# Substitutions in a minibinder against a phage tail protein

The starting design was a helical minibinder of 78 residues, set against a phage tail protein from bacteria mainly through its first two helices. Nothing was assayed: all structures and effects on binding were computed.

Target: MAITFTNHLNTNILSPLEALIVAEFSQSVSYDTDYVQRGTNWFNLLPISDNVEEEHASSHTRSYEVLIQYYRMVSGQYRKDTHIDTVASIMERLKRLIRENTSHESYFFNGRVENINYQPEVGDMSPDVLLVEATFTANVFEVV

Starting design: SAEARRRLGRLLDRIYQESSDEATRENAGVIWANLRAFPEDEIEAILKHEDDPLAALRSAIEQALSKEFGKYLLPLPN

Predicted starting complex, target first:
Amino acid sequence: MAITFTNHLNTNILSPLEALIVAEFSQSVSYDTDYVQRGTNWFNLLPISDNVEEEHASSHTRSYEVLIQYYRMVSGQYRKDTHIDTVASIMERLKRLIRENTSHESYFFNGRVENINYQPEVGDMSPDVLLVEATFTANVFEVV
Amino acid sequence: SAEARRRLGRLLDRIYQESSDEATRENAGVIWANLRAFPEDEIEAILKHEDDPLAALRSAIEQALSKEFGKYLLPLPN
């Protein structure tokens, strides 16, 4: 007899987060584990962890961590301050989006951007591509 | 409406985060997880108490007693 279960990572976190990003930025969202060129700028979601944060009598509060990666093609002739300003604006818009959706329907709550890393470690990647990472965390309430 | 459901969700989230009473916290979480089970008229009735979070929670619990998930609700302290 098969175990009944829900894919909470996808149902509660990845799919709703993608929907928020697509609606706000009108850009595609991918789920690659390594760099894949997906256009001139795009978002990628990379799940990091799933933990039980608190146990109740018949319920669990779980904590998820996901990296929201933003990739952007840059020309080598642009001024440095123009690229920084553009990327900082995208990150500010993302932070505001998450702040307006800290409790997102019955999908997740306590959603927040914990950190933005403008200098993440990168592997082999085109020198004309810039990567910035935002760490998204949120909770899910599971009736067990 | 979708906006009313979002307002109730935010209220329940706040109750869960801020309360020191375990039964209150778990009830808020259970109702939050099952917001789709509430028709719009029930959500609007609950939100009539929006300025009094514990009264809103009590209203939500009363509506939920007849629902399948109501069995997970705990009695509130006096």

The binder's Tyr16 and Trp32 lay against the target's Phe109 and Phe141, while its Val30 and Tyr72 covered target Val143. Binder Glu22, Arg25 and Glu26 formed a polar edge along the target from Glu54 to Ser59. Each step altered the baseline, meaning the best design up to that point.

1. W32Y and Y72L replaced a tryptophan that hydrogen-bonded to and lay along the target's Ser103–Phe109 loop, and a tyrosine resting on target Val143. The variant was predicted to bind more loosely than the baseline and was dropped. It could not be placed reliably, so the cause was uncertain, although both smaller side chains offered less surface to bury.

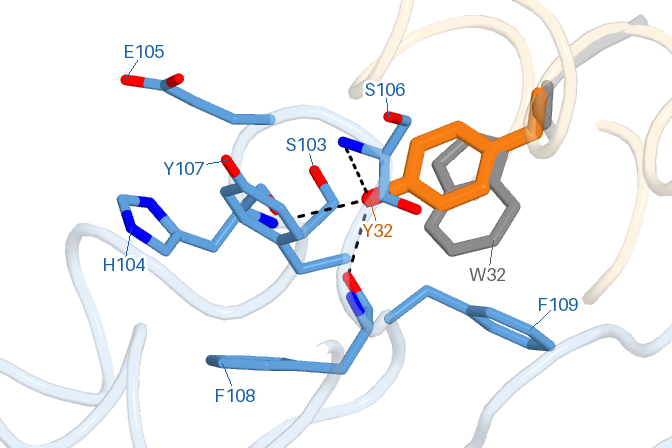
W32Y beside target Ser103–Phe109, with the old side chain gray, the new one orange and target residues blue. In every panel, a dashed line is a polar contact in that particular model; a bond that most other predictions lack is treated as absent in the text.

2. E26D shortened a glutamate hydrogen-bonded to the target's Ala57–Ser59 loop, and W32E put an acid where tryptophan had met target Phe108, Phe109 and Phe141. Versus the baseline, this was computed to be much the weaker binder. No dependable complex emerged, but a charge among aromatic rings would plausibly be costly.

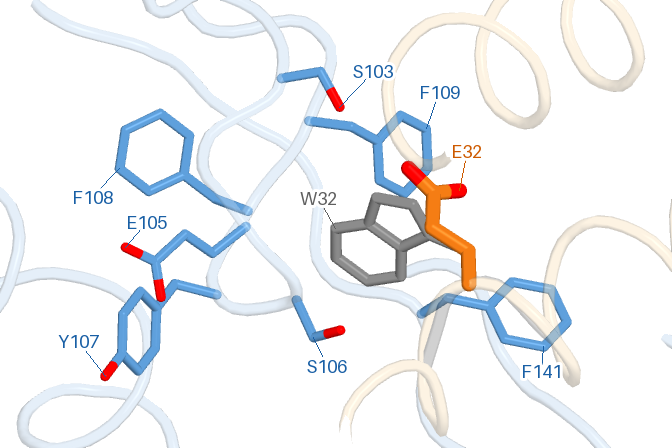
W32E laid onto the earlier pose, near target Phe108, Phe109 and Phe141.

3. E22S, W32F and R36G changed residues touching the target's His56, Ser103–Phe109 loop and Tyr107, respectively. In the model, they left complex formation about the same, and the baseline stood. Ser22 and Gly36 made no lasting contact, but Phe32 still fitted the loop, and helix 1 gained hydrogen bonds to target Glu54 and Asn110. Gains may have offset losses.

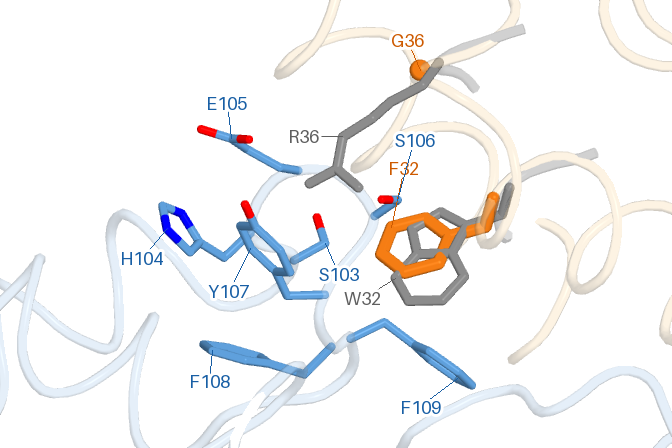
W32F and R36G beside target Ser103–Phe109.

4. D13Q replaced an aspartate lying against target Ser103 and Phe109, while W32F trimmed the ring on the same loop. So edited, the binder was expected to bind more strongly, and it became the baseline. Gln13 hydrogen-bonded to the backbone of target Asn110, and Phe32 kept contact with target Phe108 and Phe109. A longer, neutral amide may suit this aromatic edge better than an acid, though neither substitution was tested alone.

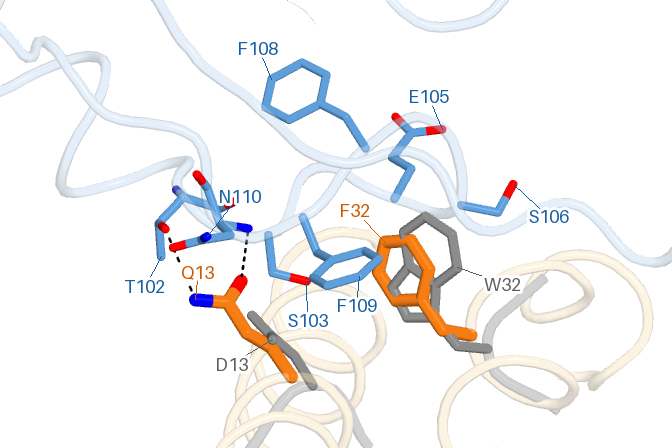
W32F and D13Q with target Ser103, Phe108, Phe109 and Asn110.

5. L35F enlarged a leucine that grazed target Glu105 and Ser106, R36Y removed an arginine bonded to target Glu105 and Tyr107, and L54E changed a binder residue outside the interface. Predicted binding improved, and all three were carried forward. Phe35 rested on target Glu105, both new aromatic residues made backbone hydrogen bonds with target Ser106, and binder Arg5 took over the salt bridge to Glu105. Together they may have seated the loop better.

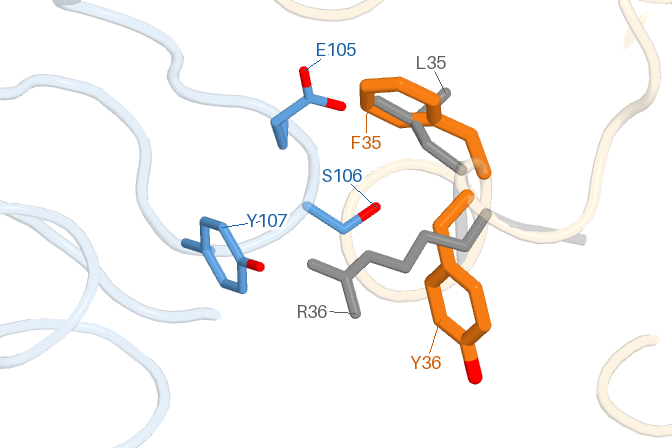
R36Y and L35F with target Glu105, Ser106 and Tyr107.

6. Y16W replaced a tyrosine that hydrogen-bonded to target His56 and Thr61 and lay against Phe109 and Phe141. The modelled binder was far looser than the baseline. Trp16 still touched Thr61 and Phe109 but lost both hydrogen bonds and the packing with His56 and Phe141, while binder Glu26 lost bonds to the target backbone. The site apparently needed tyrosine's hydroxyl and narrower ring.

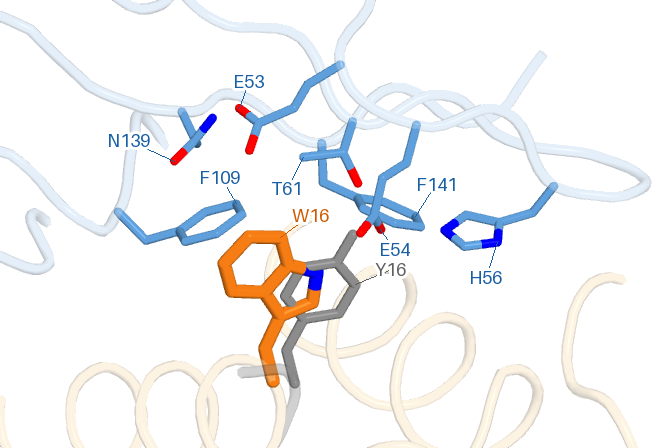
Y16W among target His56, Thr61, Phe109 and Phe141.

7. Y16W and F32A changed both binder rings that flanked target Phe109. Against the baseline, the variant was predicted to be a far weaker binder. Its position was unresolved, but removing the Phe32 ring probably did nothing to relieve the poor fit of Trp16.

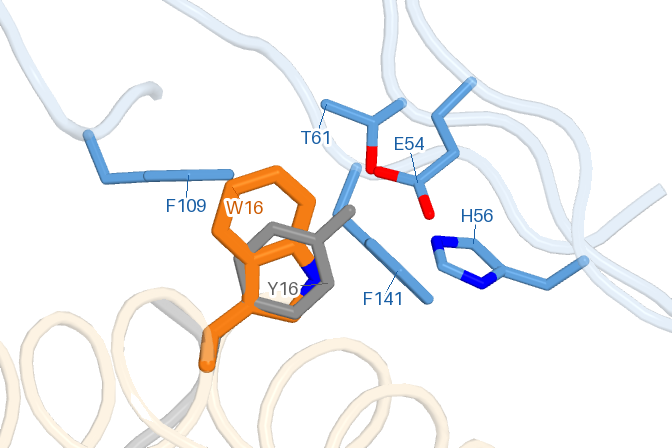
Y16W superimposed on the earlier pose, with target His56, Thr61 and Phe109.

8. E22T removed a glutamate that hydrogen-bonded to target His56 but sat near the like charge of target Glu54. Relative to the baseline, it was computed to disfavor complex formation. Thr22 made no steady contact, and binder Glu26 lost part of its hold on target Ser59. The histidine bond may have outweighed the repulsion, with accompanying substitutions masking its loss in step 3.

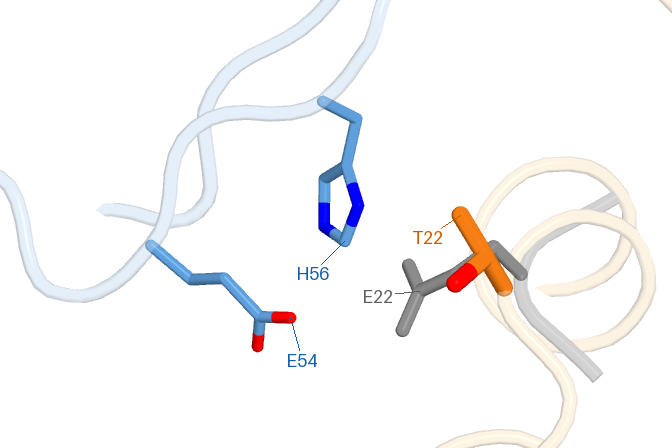
E22T near target Glu54 and His56.

9. R6D reversed a charge at the fringe of target Glu100, Q13A removed the amide bonded to target Asn110, and Y36H changed a residue with a backbone bond to target Ser106. With these substitutions, the design was expected to bind far less strongly. No trustworthy arrangement was found, leaving repulsion from Glu100 and loss of the amide as possible causes.

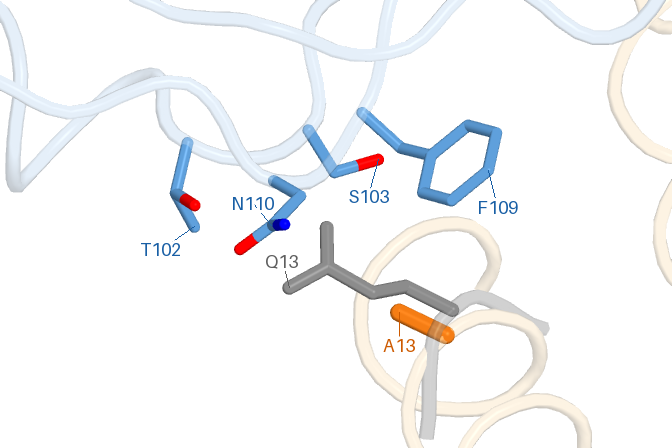
Q13A laid onto the earlier pose, near target Phe109 and Asn110.

10. Q17R, F35I and Y72H altered residues that respectively brushed target Asn110, rested on Glu105 and covered Val143. Computed binding worsened greatly. Arg17 bonded to Asn110, Ile35 lay against target Ser106, and His72 stayed on Val143, but binder Gln13 and Phe32 lost backbone hydrogen bonds with Asn110 and Ser106. These shifts suggested poorer seating without singling out a substitution.

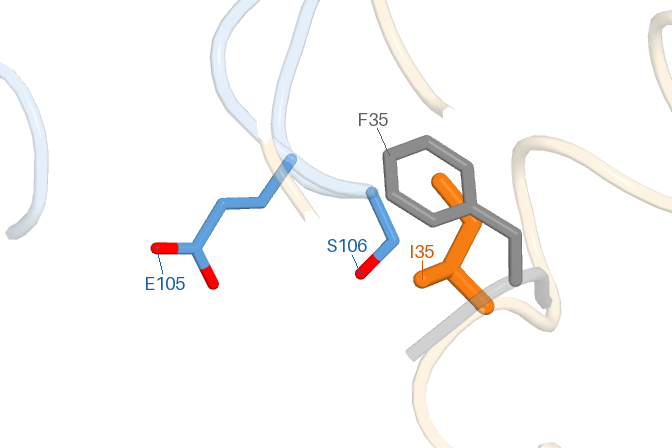
F35I beside target Glu105 and Ser106.

11. Q17N shortened a glutamine that only skimmed target Asn110. The variant was predicted to bind more tightly than the baseline and replaced it. Asn17 hydrogen-bonded to Asn110, binder Gln13 gained a bond to target Thr102, and a backbone bond with target Ser103 passed from binder Gly9 to Arg10. The shorter amide probably met its partner with less flexibility to surrender.

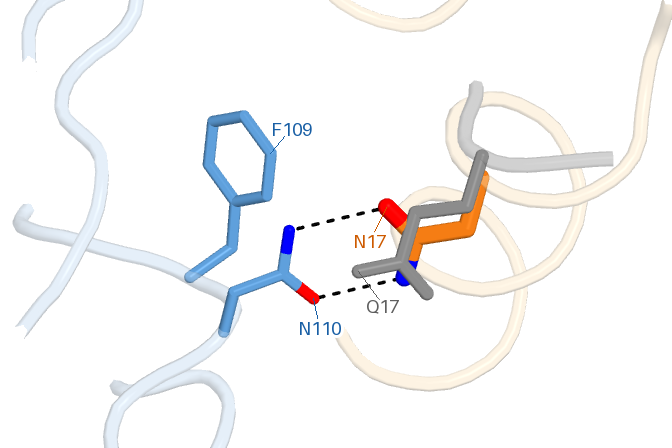
Q17N beside target Phe109 and Asn110.

12. N34R and F35Y changed an asparagine just reaching target Ser106 and the ring on target Glu105. The result was modelled as about an equally good binder, and the baseline was kept. Arg34 remained peripheral, while Tyr35 hydrogen-bonded to the Glu105 backbone. Binder Arg5 lost its salt bridge to that residue, perhaps cancelling the gain.

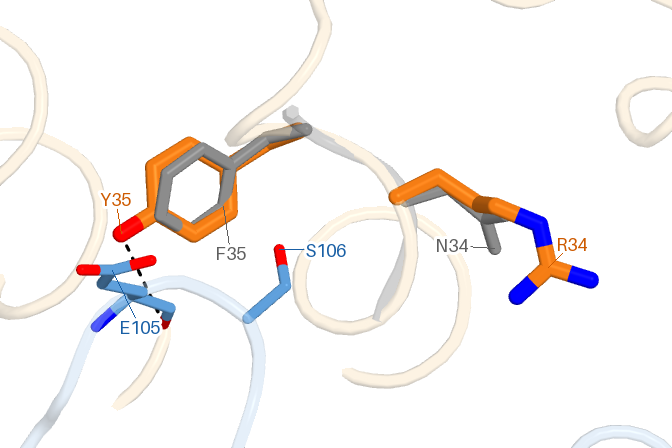
F35Y and N34R with target Glu105 and Ser106.

13. N17Q lengthened the amide bonded to target Asn110, R25F removed the salt bridge to target Glu54, and F32L replaced the ring against target Phe108 and Phe109. The combination was predicted to disfavor complex formation strongly. It gave no reliable structure, and any of the three disturbed interactions could have contributed.

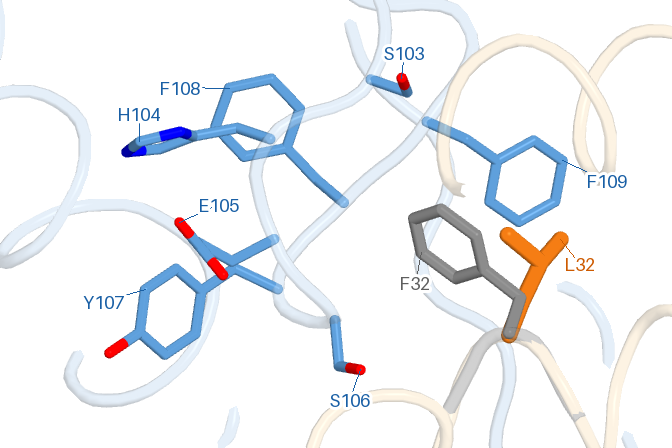
F32L superimposed on the earlier pose, beside target Ser103–Phe109.

14. A33E replaced an alanine in slight contact with target Ser106 and Phe141. Edited this way, the binder was expected to hold the target far less strongly. Its placement was uncertain, but the site probably lacked the room and water that a charged glutamate needs.

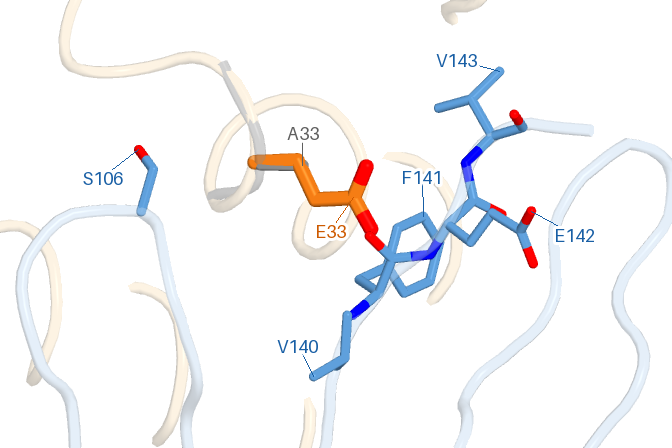
A33E laid onto the earlier pose, near target Ser106 and Val140–Val143.

15. G29A and V30I enlarged residues facing target Phe141, and F32M put a flexible chain where a ring had met target Phe108 and Phe109. Predicted binding fell sharply. No convincing complex was obtained, so crowding at Phe141 and lost aromatic packing remained conjectures.

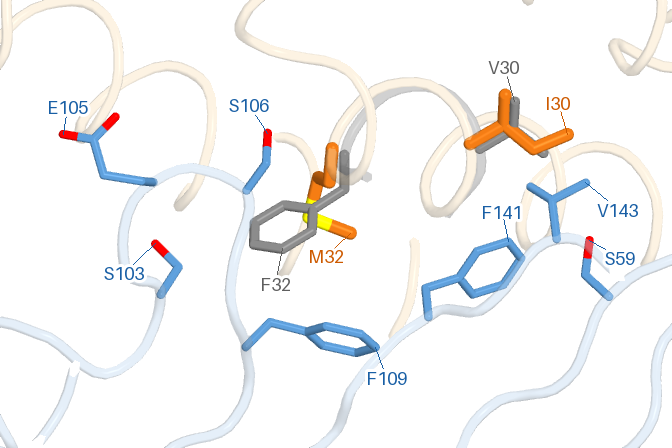
F32M and V30I superimposed on the earlier pose, with target Phe109, Phe141 and Val143.

16. F32A alone removed the ring nestled against target Ser103, Ser106, Phe108 and Phe109. The computed binder was far looser than the baseline. Ala32 kept the backbone bond with Ser106 but none of the packing, and binder Val30 left target Val143. The ring therefore appeared to be an anchor that the backbone bond could not replace.

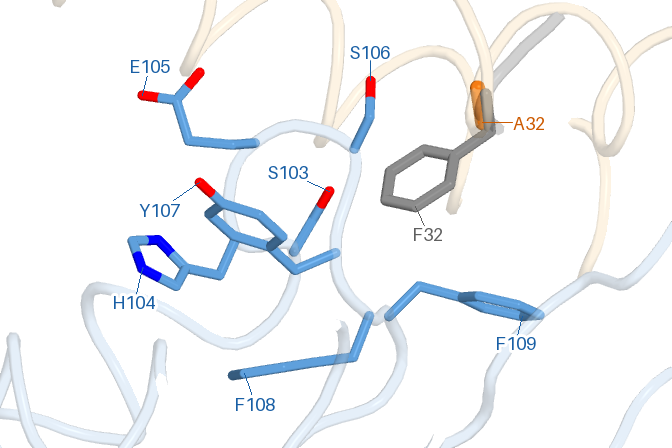
F32A beside target Ser103–Phe109.

17. R10L changed a residue with a backbone bond to target Ser103, N17Q lengthened the amide on target Asn110, and E26D shortened the acid holding target Ala57–Ser59. Versus the baseline, the variant was predicted to be much the weaker binder. Leu10 lay against Ser103 and Asp26 kept its hydrogen bonds, but Gln17 scarcely reached Asn110, and binder Gln13 lost target Thr102 and Ser103. Undoing step 11 probably contributed, though the contacts did not fully explain so large a loss.

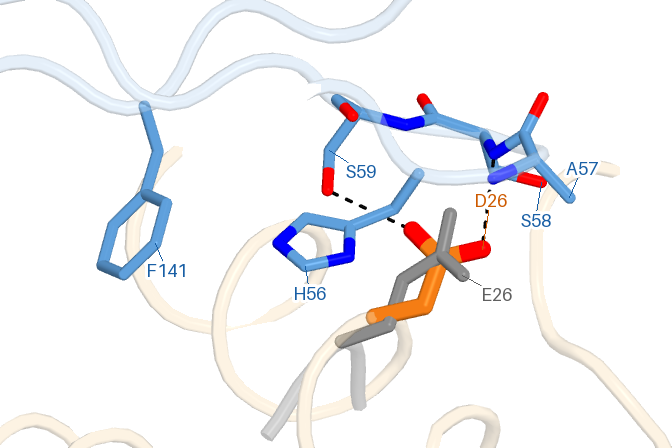
E26D beside target His56–Ser59.

The best design was that of step 11, carrying D13Q, Q17N, W32F, L35F, R36Y and L54E. It was predicted to bind far better than the start, with a confidently modelled interface.

Final design: SAEARRRLGRLLQRIYNESSDEATRENAGVIFANFYAFPEDEIEAILKHEDDPEAALRSAIEQALSKEFGKYLLPLPN

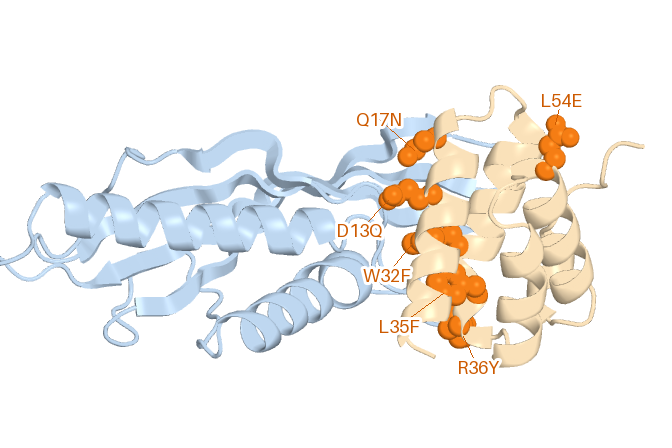
The final complex, with the target pale blue, the binder pale orange and side chains that differ from the start as orange spheres.

For this target, the predictions favored two aromatic anchors on the binder: Tyr16, bonding to target His56 and Thr61, and Phe32, against target Phe108 and Phe109. Around them, they favored neutral amides near target Thr102 and Asn110 (Gln13 and the shorter Asn17) and a glutamate at binder position 22 to reach target His56. The preferred design also had binder Arg25 and Glu26 on the polar edge, Val30 and Tyr72 over target Val143, and an aromatic residue 35 on target Glu105, although these positions were varied only in combination. The clearest things to avoid were tryptophan at binder position 16, alanine at 32, threonine at 22 and glutamate in place of the small Ala33.